User: What chemical problem does a nanobody face on the gamma-butyrobetaine hydroxylase-like N-terminal domain-containing protein from a Rickettsiales bacterium?

Expert: The site spans strands, loops and a helix, mixing greasy side chains with polar groups. A binder must cover the former while replacing any hydrogen bonds to water that it takes from the latter. All structures and binding effects here are computed, not measured in a laboratory.

User: The target sequence is: MKTPIPKRIKLVKDKDKVLFEYDNGNYLVLSSTYLRFKSPSAENKFNKNKDESFFSKVKLVKIEKVGNYAIKLVFDDNHSTGIYSWAYITQIGQEYQKTLNP

The starting nanobody is: QVQLQESGGGLVQAGGSLRLSCAASGRTLRSMTMGWFRQAPGKEREFVAAVLWAQDFTYYADSVKGRFTISRDNAKNTVFLQMNSLKPEDTAVYYCAGNDILIISTRSEKWDYWGKGTQVTVSS

Computed backbone of the complex, before any changes:
Amino acid sequence: MKTPIPKRIKLVKDKDKVLFEYDNGNYLVLSSTYLRFKSPSAENKFNKNKDESFFSKVKLVKIEKVGNYAIKLVFDDNHSTGIYSWAYITQIGQEYQKTLNP
Amino acid sequence: QVQLQESGGGLVQAGGSLRLSCAASGRTLRSMTMGWFRQAPGKEREFVAAVLWAQDFTYYADSVKGRFTISRDNAKNTVFLQMNSLKPEDTAVYYCAGNDILIISTRSEKWDYWGKGTQVTVSS
């Protein structure tokens, strides 16, 4: 089964969410706070004791495409080193669902 | 499980307004996506609008954008569809729908829970 690839990625007007549109008619929405918390950068890998609320005021500045397989998210706290592959976006979306459905 | 009950349908003249309600009961709704579909005679069920509870995010079909507003009352586990500037082509049975995943889908087969529908008829 192939990892779904977004056909469109949009920074929402208030810059606090990213909308991922897929060919199958599905739309995944992830908050800037959650995306920042889940950033796959080396910095975030060493910060296992932080929680999502630490980033509660963080918004997105821009979204940059990385090849055909990922995006880079630039945040207003000067964090820009996270590369989010399509598979990783799917994974953290599923993880987010589990946090709301204990 | 989750039970959905629509109300507020009826007959209205073109240009008029109606407000549909969908009361949800059952398990915890914080993790649900809620939405509205409609089915006109002889047509397939089509997506109208959805809200993600946890993200407070709304999404609309192009055909209703600017005229319809989806909203919610978390204390009453109720989702609303305010329909303004109604047109005869809005005539349909309107269905409340829900699912347990935080993905908005325009495909009706991706939704797990359905109400029985409420008729909206817009006369010219």

Numbering runs sequentially along each chain, and mutations always refer to the binder. The starting design has no reliable placement on the target, so its CDR3 residue Asp100 has no known partner. Any binding benefit from Asp100Trp?

Expert: No predicted benefit, no harm. The placement stays uncertain, so a large aromatic here seems insufficient to anchor the binder. The starting design stays.

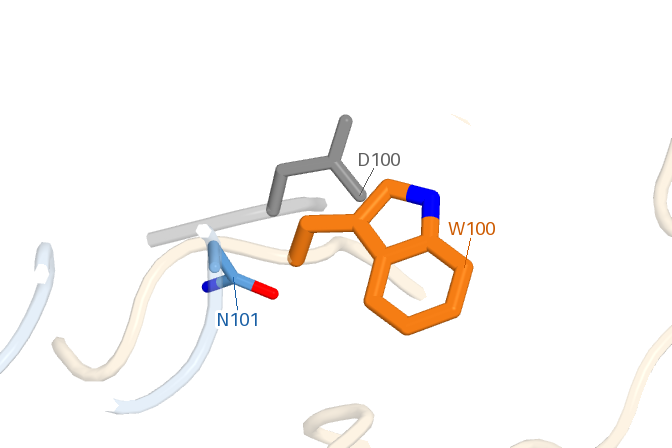
Asp100Trp near target Asn101, with the old side chain gray, the new one orange and target residues blue. Here and below, any dashes link polar atoms that lie close in one sampled model; the text follows the consensus of the predictions, so the two can differ.

User: Ser105 and Arg107 in CDR3 also lack known partners. Is binding better after Ser105Val+Arg107His, or not?

Expert: Not. It's predicted to be worse. With neither design reliably placed, contacts offer no explanation, and the two mutations can't be judged separately.

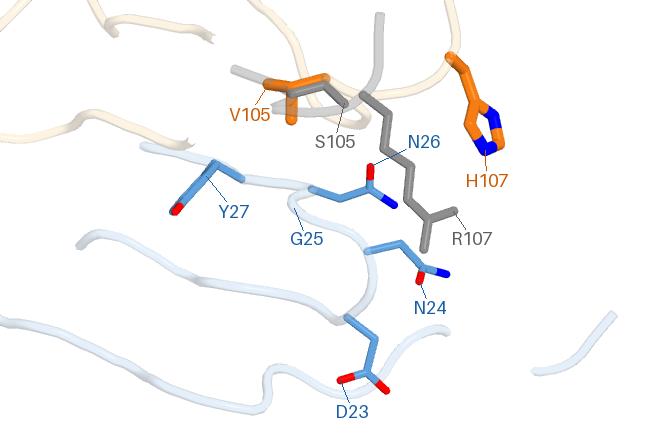
Ser105Val+Arg107His beside target residues Asp23 through Tyr27.

User: Leu102 in CDR3 has no established contact either. Briefly: Leu102Ile and binding?

Expert: Improves it, in the predictions, making this the best design so far. A credible complex emerges, with Ile102 against the target's Leu28, Tyr96 and Gln97, and its backbone hydrogen-bonded to Gln97. Isoleucine branches next to the backbone and favors an extended chain, which may shape the loop to fit between strand and helix.

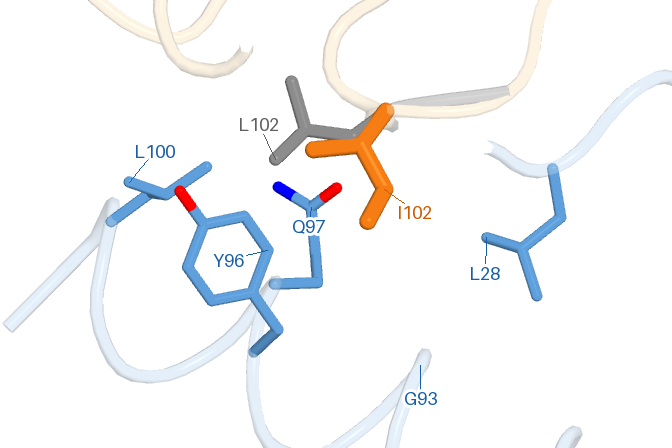
Leu102Ile with target Leu28, Tyr96 and Gln97.

User: Leu52 in CDR2 now rests against the target's Val29. Any binding benefit from Leu52Glu?

Expert: None. It's a large predicted liability, and the binder no longer settles into place. A carboxylate probably pays heavily for giving up water beside a nonpolar valine.

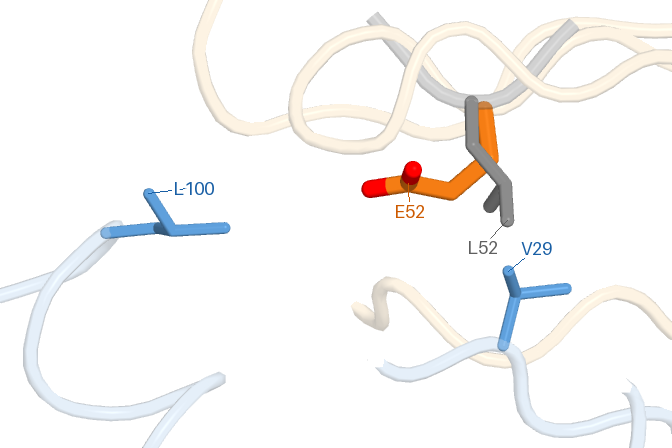
Leu52Glu near target Val29 and Leu100.

User: Leu29 in CDR1 makes no lasting contact. Gln55 in CDR2 touches the target's Val29 and Tyr96 and hydrogen-bonds to the Val29 backbone. Is binding better after Leu29Ser+Gln55Leu, or not?

Expert: Better, yes, by a wide predicted margin, and both are carried forward. Ser29 hydrogen-bonds to target Asn101, while Leu55 gives up the hydrogen bond but still covers target Val29 and Tyr96. The binder's Arg30 reaches target Leu100 and its Ser31 bonds to target Gln97, though its Ile102 leaves target Leu28. Both new side chains plausibly match their partners' polarity, but neither can be credited alone.

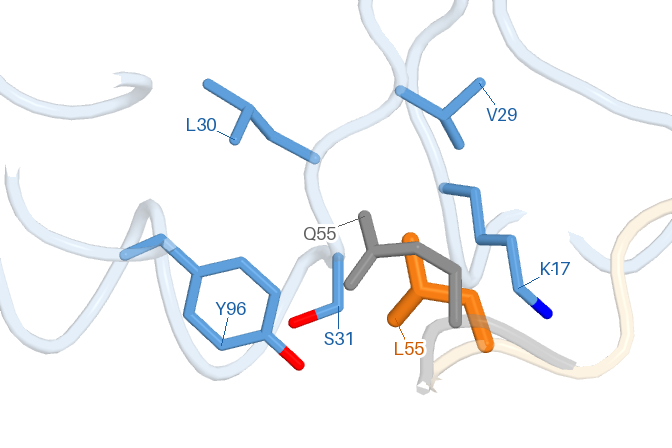
Gln55Leu with target Val29, Leu30 and Tyr96.

User: Phe57 in CDR2 lies across the target's Lys17, Leu19 and Val29. Briefly: Phe57Tyr and binding?

Expert: No appreciable predicted effect, so Phe57 stays. Tyrosine keeps target Leu19 and Val29 but loses Lys17. The ring likely does the work, with the hydroxyl adding nothing useful.

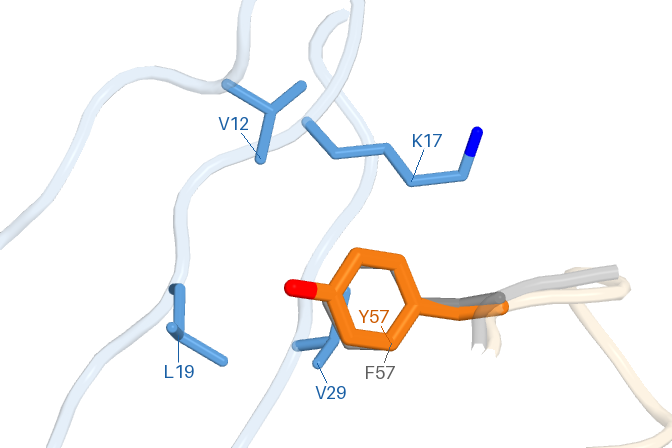
Phe57Tyr with target Lys17, Leu19 and Val29.

User: Thr33 in CDR1 has no persistent contact with the target. Any binding benefit from Thr33Val?

Expert: Yes, a predicted benefit, and it joins the best design so far. Val33 makes no steady contact either, but the binder's Ala54, Leu55 and Ile102 gain contacts with target Tyr96, Leu30 and Leu28, respectively. The binder's Ser31 loses its bond to target Gln97, and its Leu52 leaves target Val29. Replacing a hydroxyl with a methyl may act indirectly, by adjusting how the loops sit.

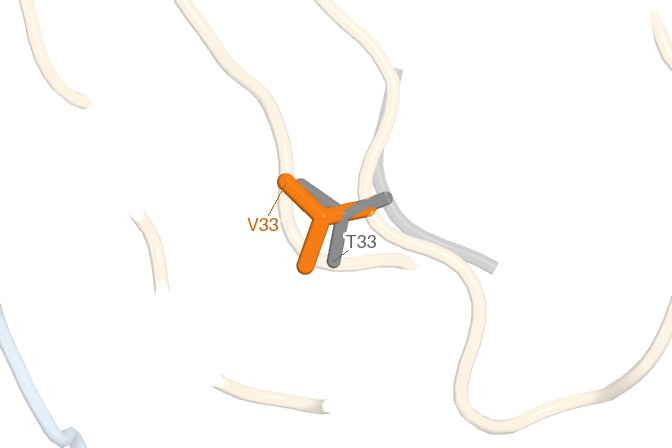
Thr33Val, with no target residue close enough to be drawn.

User: Thr106 in CDR3 hydrogen-bonds to the backbone of target Gly25 through both its side chain and its own backbone. Is binding better after Thr106Val, or not?

Expert: Not better; essentially unchanged in the predictions, so Thr106 stays. Valine keeps the backbone bond and leans on target Gly25, suggesting that the hydroxyl is dispensable.

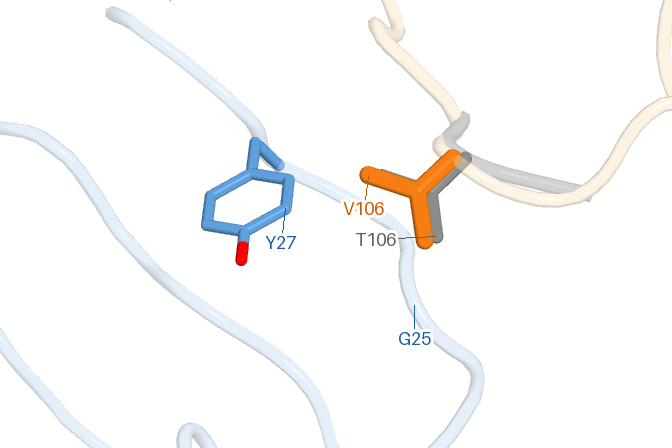
Thr106Val with target Gly25 and Tyr27.

User: Ile103 in CDR3 sits against the target's Asn26 and Leu28. Briefly: Ile103Ala and binding?

Expert: Impairs it severely, by prediction, leaving no dependable binding position. A lone methyl probably covers too little of target Leu28, and alanine is also less inclined to hold an extended backbone.

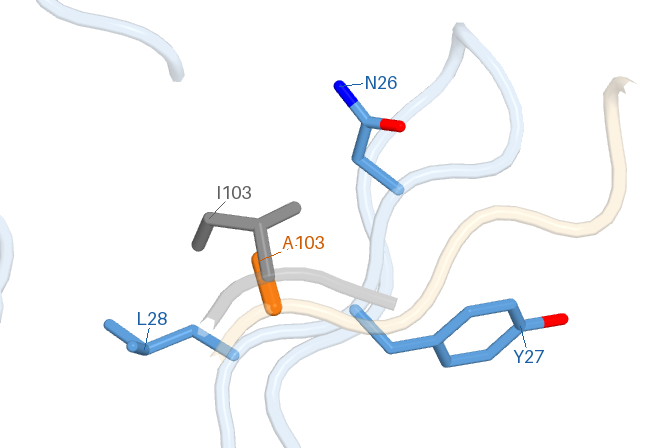
Ile103Ala with target Asn26, Tyr27 and Leu28.

User: Its neighbor Ile104 forms a backbone-to-backbone hydrogen bond with target Tyr27. Any binding benefit from Ile104Tyr?

Expert: None. It's a major liability in the model, and the complex becomes uncertain. Tyrosine has the same backbone groups, so the likely trouble is a bulky ring that keeps the two chains from pairing.

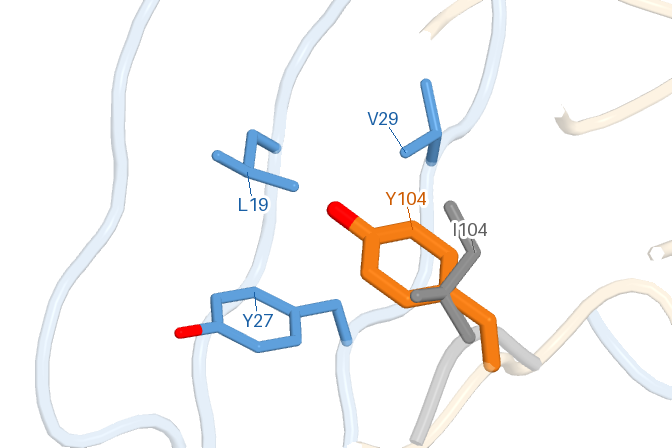
Ile104Tyr with target Leu19, Tyr27 and Val29.

User: Arg30 in CDR1 touches the target's Leu100. Is binding better after Arg30Tyr, or not?

Expert: Not better; predicted binding is about the same, and Arg30 stays. Tyr30 finds no steady partner. The binder's Ser29 and Ser31 lose their bonds to target Asn101, and Ser31 also leaves target Leu100, which the binder's Met32 now touches. The loop appears to trade one set of contacts for another.

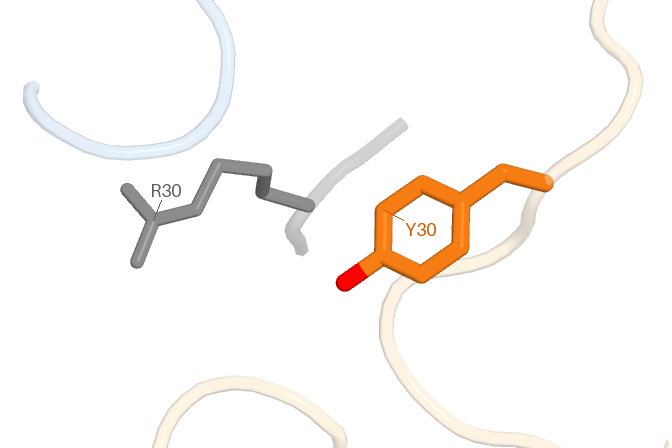
Arg30Tyr, with the old binder laid onto the new pose and no target residue close enough to be drawn.

User: Phe57 covers target Lys17, Leu19 and Val29, while Ser105 hydrogen-bonds to target Asn26. Briefly: Phe57Gly+Ser105Asp and binding?

Expert: Impairs it greatly, with no trustworthy placement predicted. Glycine removes the ring from a greasy patch, and aspartate puts a charge at a close polar contact. Either or both could be responsible.

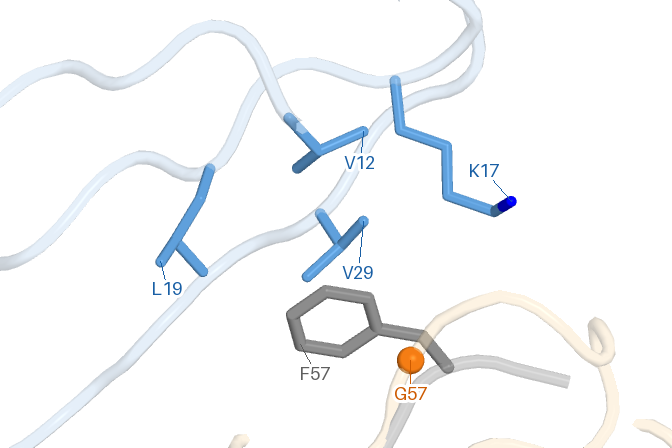
Phe57Gly, laid onto the earlier design's pose, with target Lys17, Leu19 and Val29.

User: Back to Arg30, which meets target Leu100. Any binding benefit from Arg30Ser?

Expert: No benefit, no harm predicted, so arginine remains. Ser30 only grazes target Asn101. The binder's Ser29 and Ser31 lose the same contacts as with tyrosine, while its Met32 reaches target Leu100 and Asn101. With three such different residues tolerated, position 30 seems to contribute little of its own.

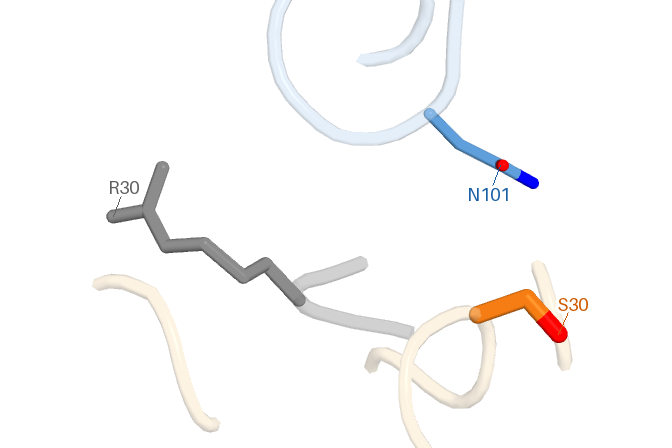
Arg30Ser near target Asn101, with the old binder laid onto the new pose.

User: Tyr59 in CDR2 lies against target Tyr27 and hydrogen-bonds to it. Arg107 touches target Asn24 and bonds to its backbone. Is binding better after Tyr59Ser+Arg107Trp, or not?

Expert: Not. It's predicted to be much worse, and the binder loses its defined position. Serine is probably too short to reach target Tyr27, and tryptophan may crowd the loop at target Asn24. The blame can't be divided between them.

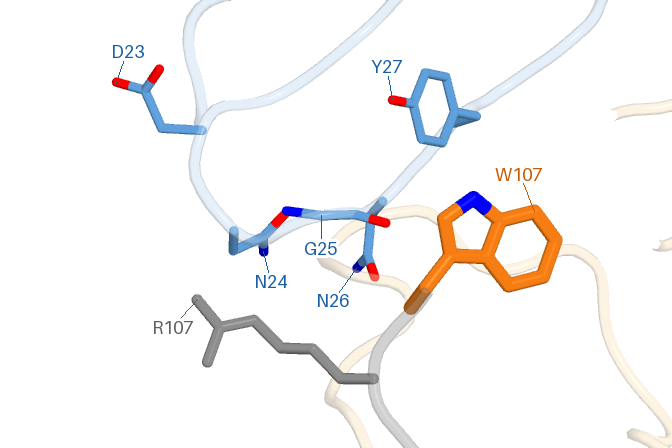
Arg107Trp, laid onto the earlier design's pose, with target Asp23, Asn24 and Gly25.

User: The binder's Ser31 in CDR1 touches target Leu100 and hydrogen-bonds to target Asn101. Briefly: Ser31Asp and binding?

Expert: Impairs it sharply in the predictions, and no convincing complex remains. Other candidates lose these contacts harmlessly, so the likelier cause is a negative charge pressed against target Leu100 at the end of the helix.

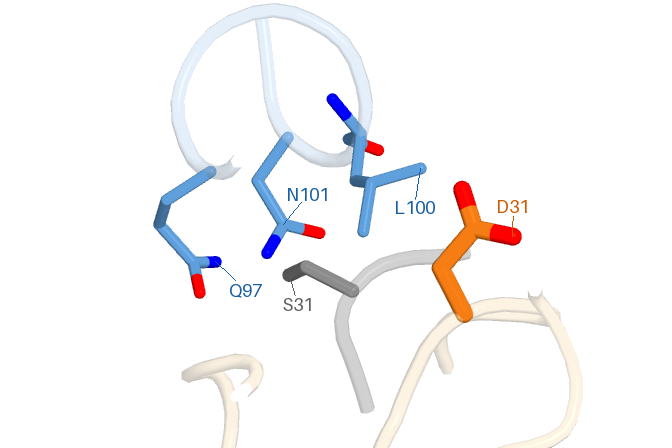
Ser31Asp with target Gln97, Leu100 and Asn101.

User: Take Arg107 alone, with its contact and backbone bond at target Asn24. Any binding benefit from Arg107Lys?

Expert: No benefit, no harm in the model, and Arg107 is kept. Lysine just brushes target Asn24. The hydrogen bond seems expendable, at least when a flexible, positive side chain remains.

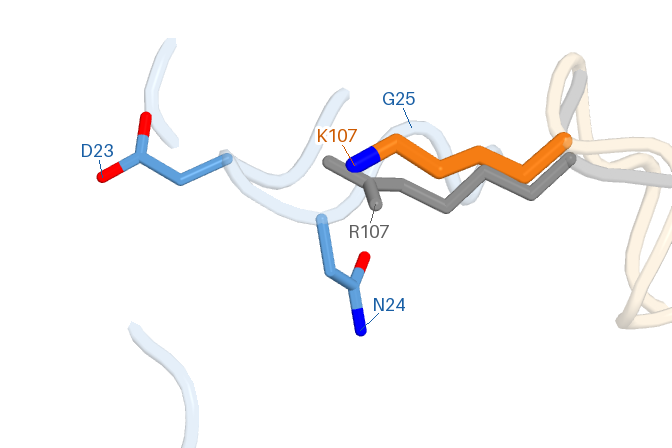
Arg107Lys with target Asp23, Asn24 and Gly25.

User: And Ser105 alone, hydrogen-bonded to target Asn26. Is binding better after Ser105Gly, or not?

Expert: Not. Predicted binding is far worse. Gly105 only skims target Gly25 and Asn26, and a new contact between the binder's Thr106 and target Tyr27 doesn't compensate. The hydroxyl's bond probably matters, and glycine may also loosen the loop.

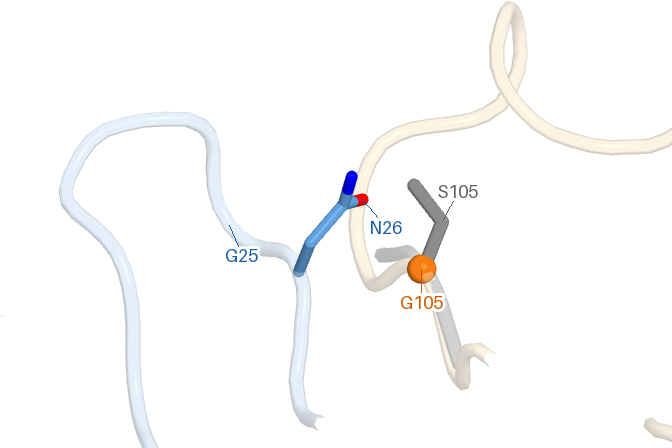
Ser105Gly with target Gly25 and Asn26.

User: Phe57 meets target Lys17, Leu19 and Val29, and Ile103 meets target Asn26 and Leu28. Briefly: Phe57Ile+Ile103Tyr and binding?

Expert: Impairs it badly, according to predictions that no longer place the binder reliably. Isoleucine may cover less than the flat ring at 57, and tyrosine may be too large at 103. Shape could matter as much as greasiness, though this pair isolates neither mutation.

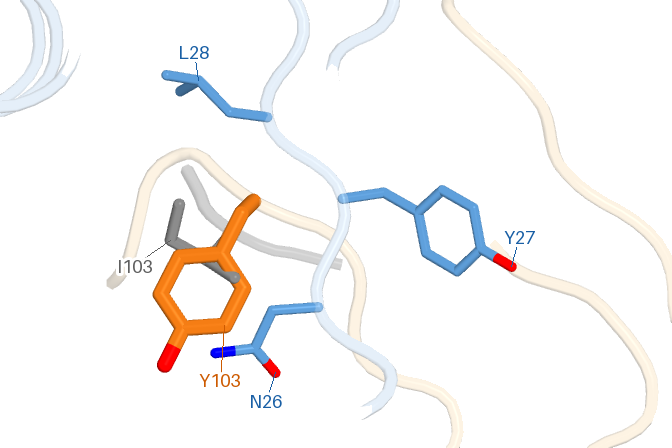
Ile103Tyr, laid onto the earlier design's pose, with target Asn26, Tyr27 and Leu28.

User: Met32 in CDR1 has no steady target contact in the best design so far. Any binding benefit from Met32Leu?

Expert: Yes, a predicted benefit, and it is carried forward. Leu32 settles against target Leu100 and Asn101. The binder's Arg30 and Ser31 release target Leu100, and its Ser29 loses the bond to target Asn101. Leucine is less flexible than methionine, and may cover the helix end better than those scattered contacts do.

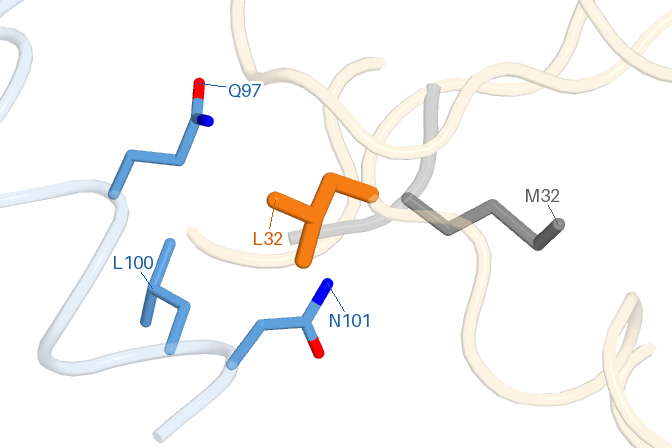
Met32Leu with target Gln97, Leu100 and Asn101.

User: Which design is best overall?

Expert: The one carrying Leu29Ser+Met32Leu+Thr33Val+Gln55Leu+Leu102Ile. It is predicted to bind far better than the start, with a confidently modelled interface.

Its sequence is: QVQLQESGGGLVQAGGSLRLSCAASGRTSRSLVMGWFRQAPGKEREFVAAVLWALDFTYYADSVKGRFTISRDNAKNTVFLQMNSLKPEDTAVYYCAGNDIIIISTRSEKWDYWGKGTQVTVSS

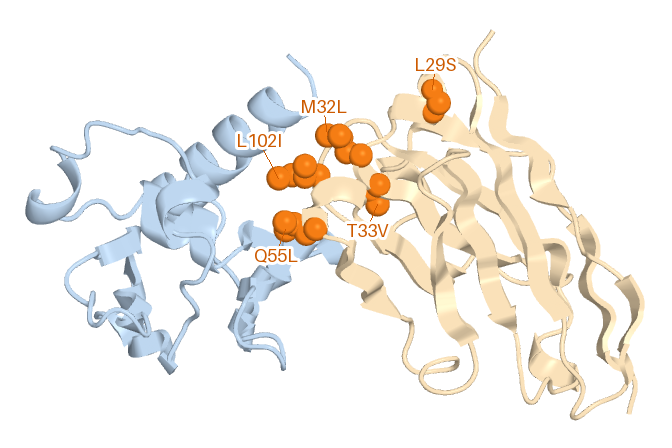
The whole final complex, with the target pale blue, the binder pale orange and the side chains that differ from the start as orange spheres.

User: So what does this target want from a binder?

Expert: The predictions favor an extended CDR3 paired with the target's strand edge, the backbones of binder Ile104 and Thr106 bonding to target Tyr27 and Gly25. They favor branched aliphatic side chains along it: Ile101 against target Gln97, Ile102 against target Leu28, Gly93 and Gln97, Ile103 against target Asn26 through Leu28, and isoleucine at 104. Position 105 suits a small hydroxyl for target Asn26.

In CDR2, the favored design puts an aromatic ring at 57 over target Lys17, Leu19 and Val29, Tyr59 against target Tyr27, and Leu55 on target Val29 and Leu30, although the evidence for 55 and 59 comes from paired mutations. The binder's Leu32 and Ala54 cover target Leu100, and its Val33 seems to help indirectly.

Binder position 30 is tolerant, and 106 and 107 accept conservative swaps. The predictions argue against acidic residues at 31 and 52, shrinking 103 to alanine or 105 to glycine, and a bulky ring at 104.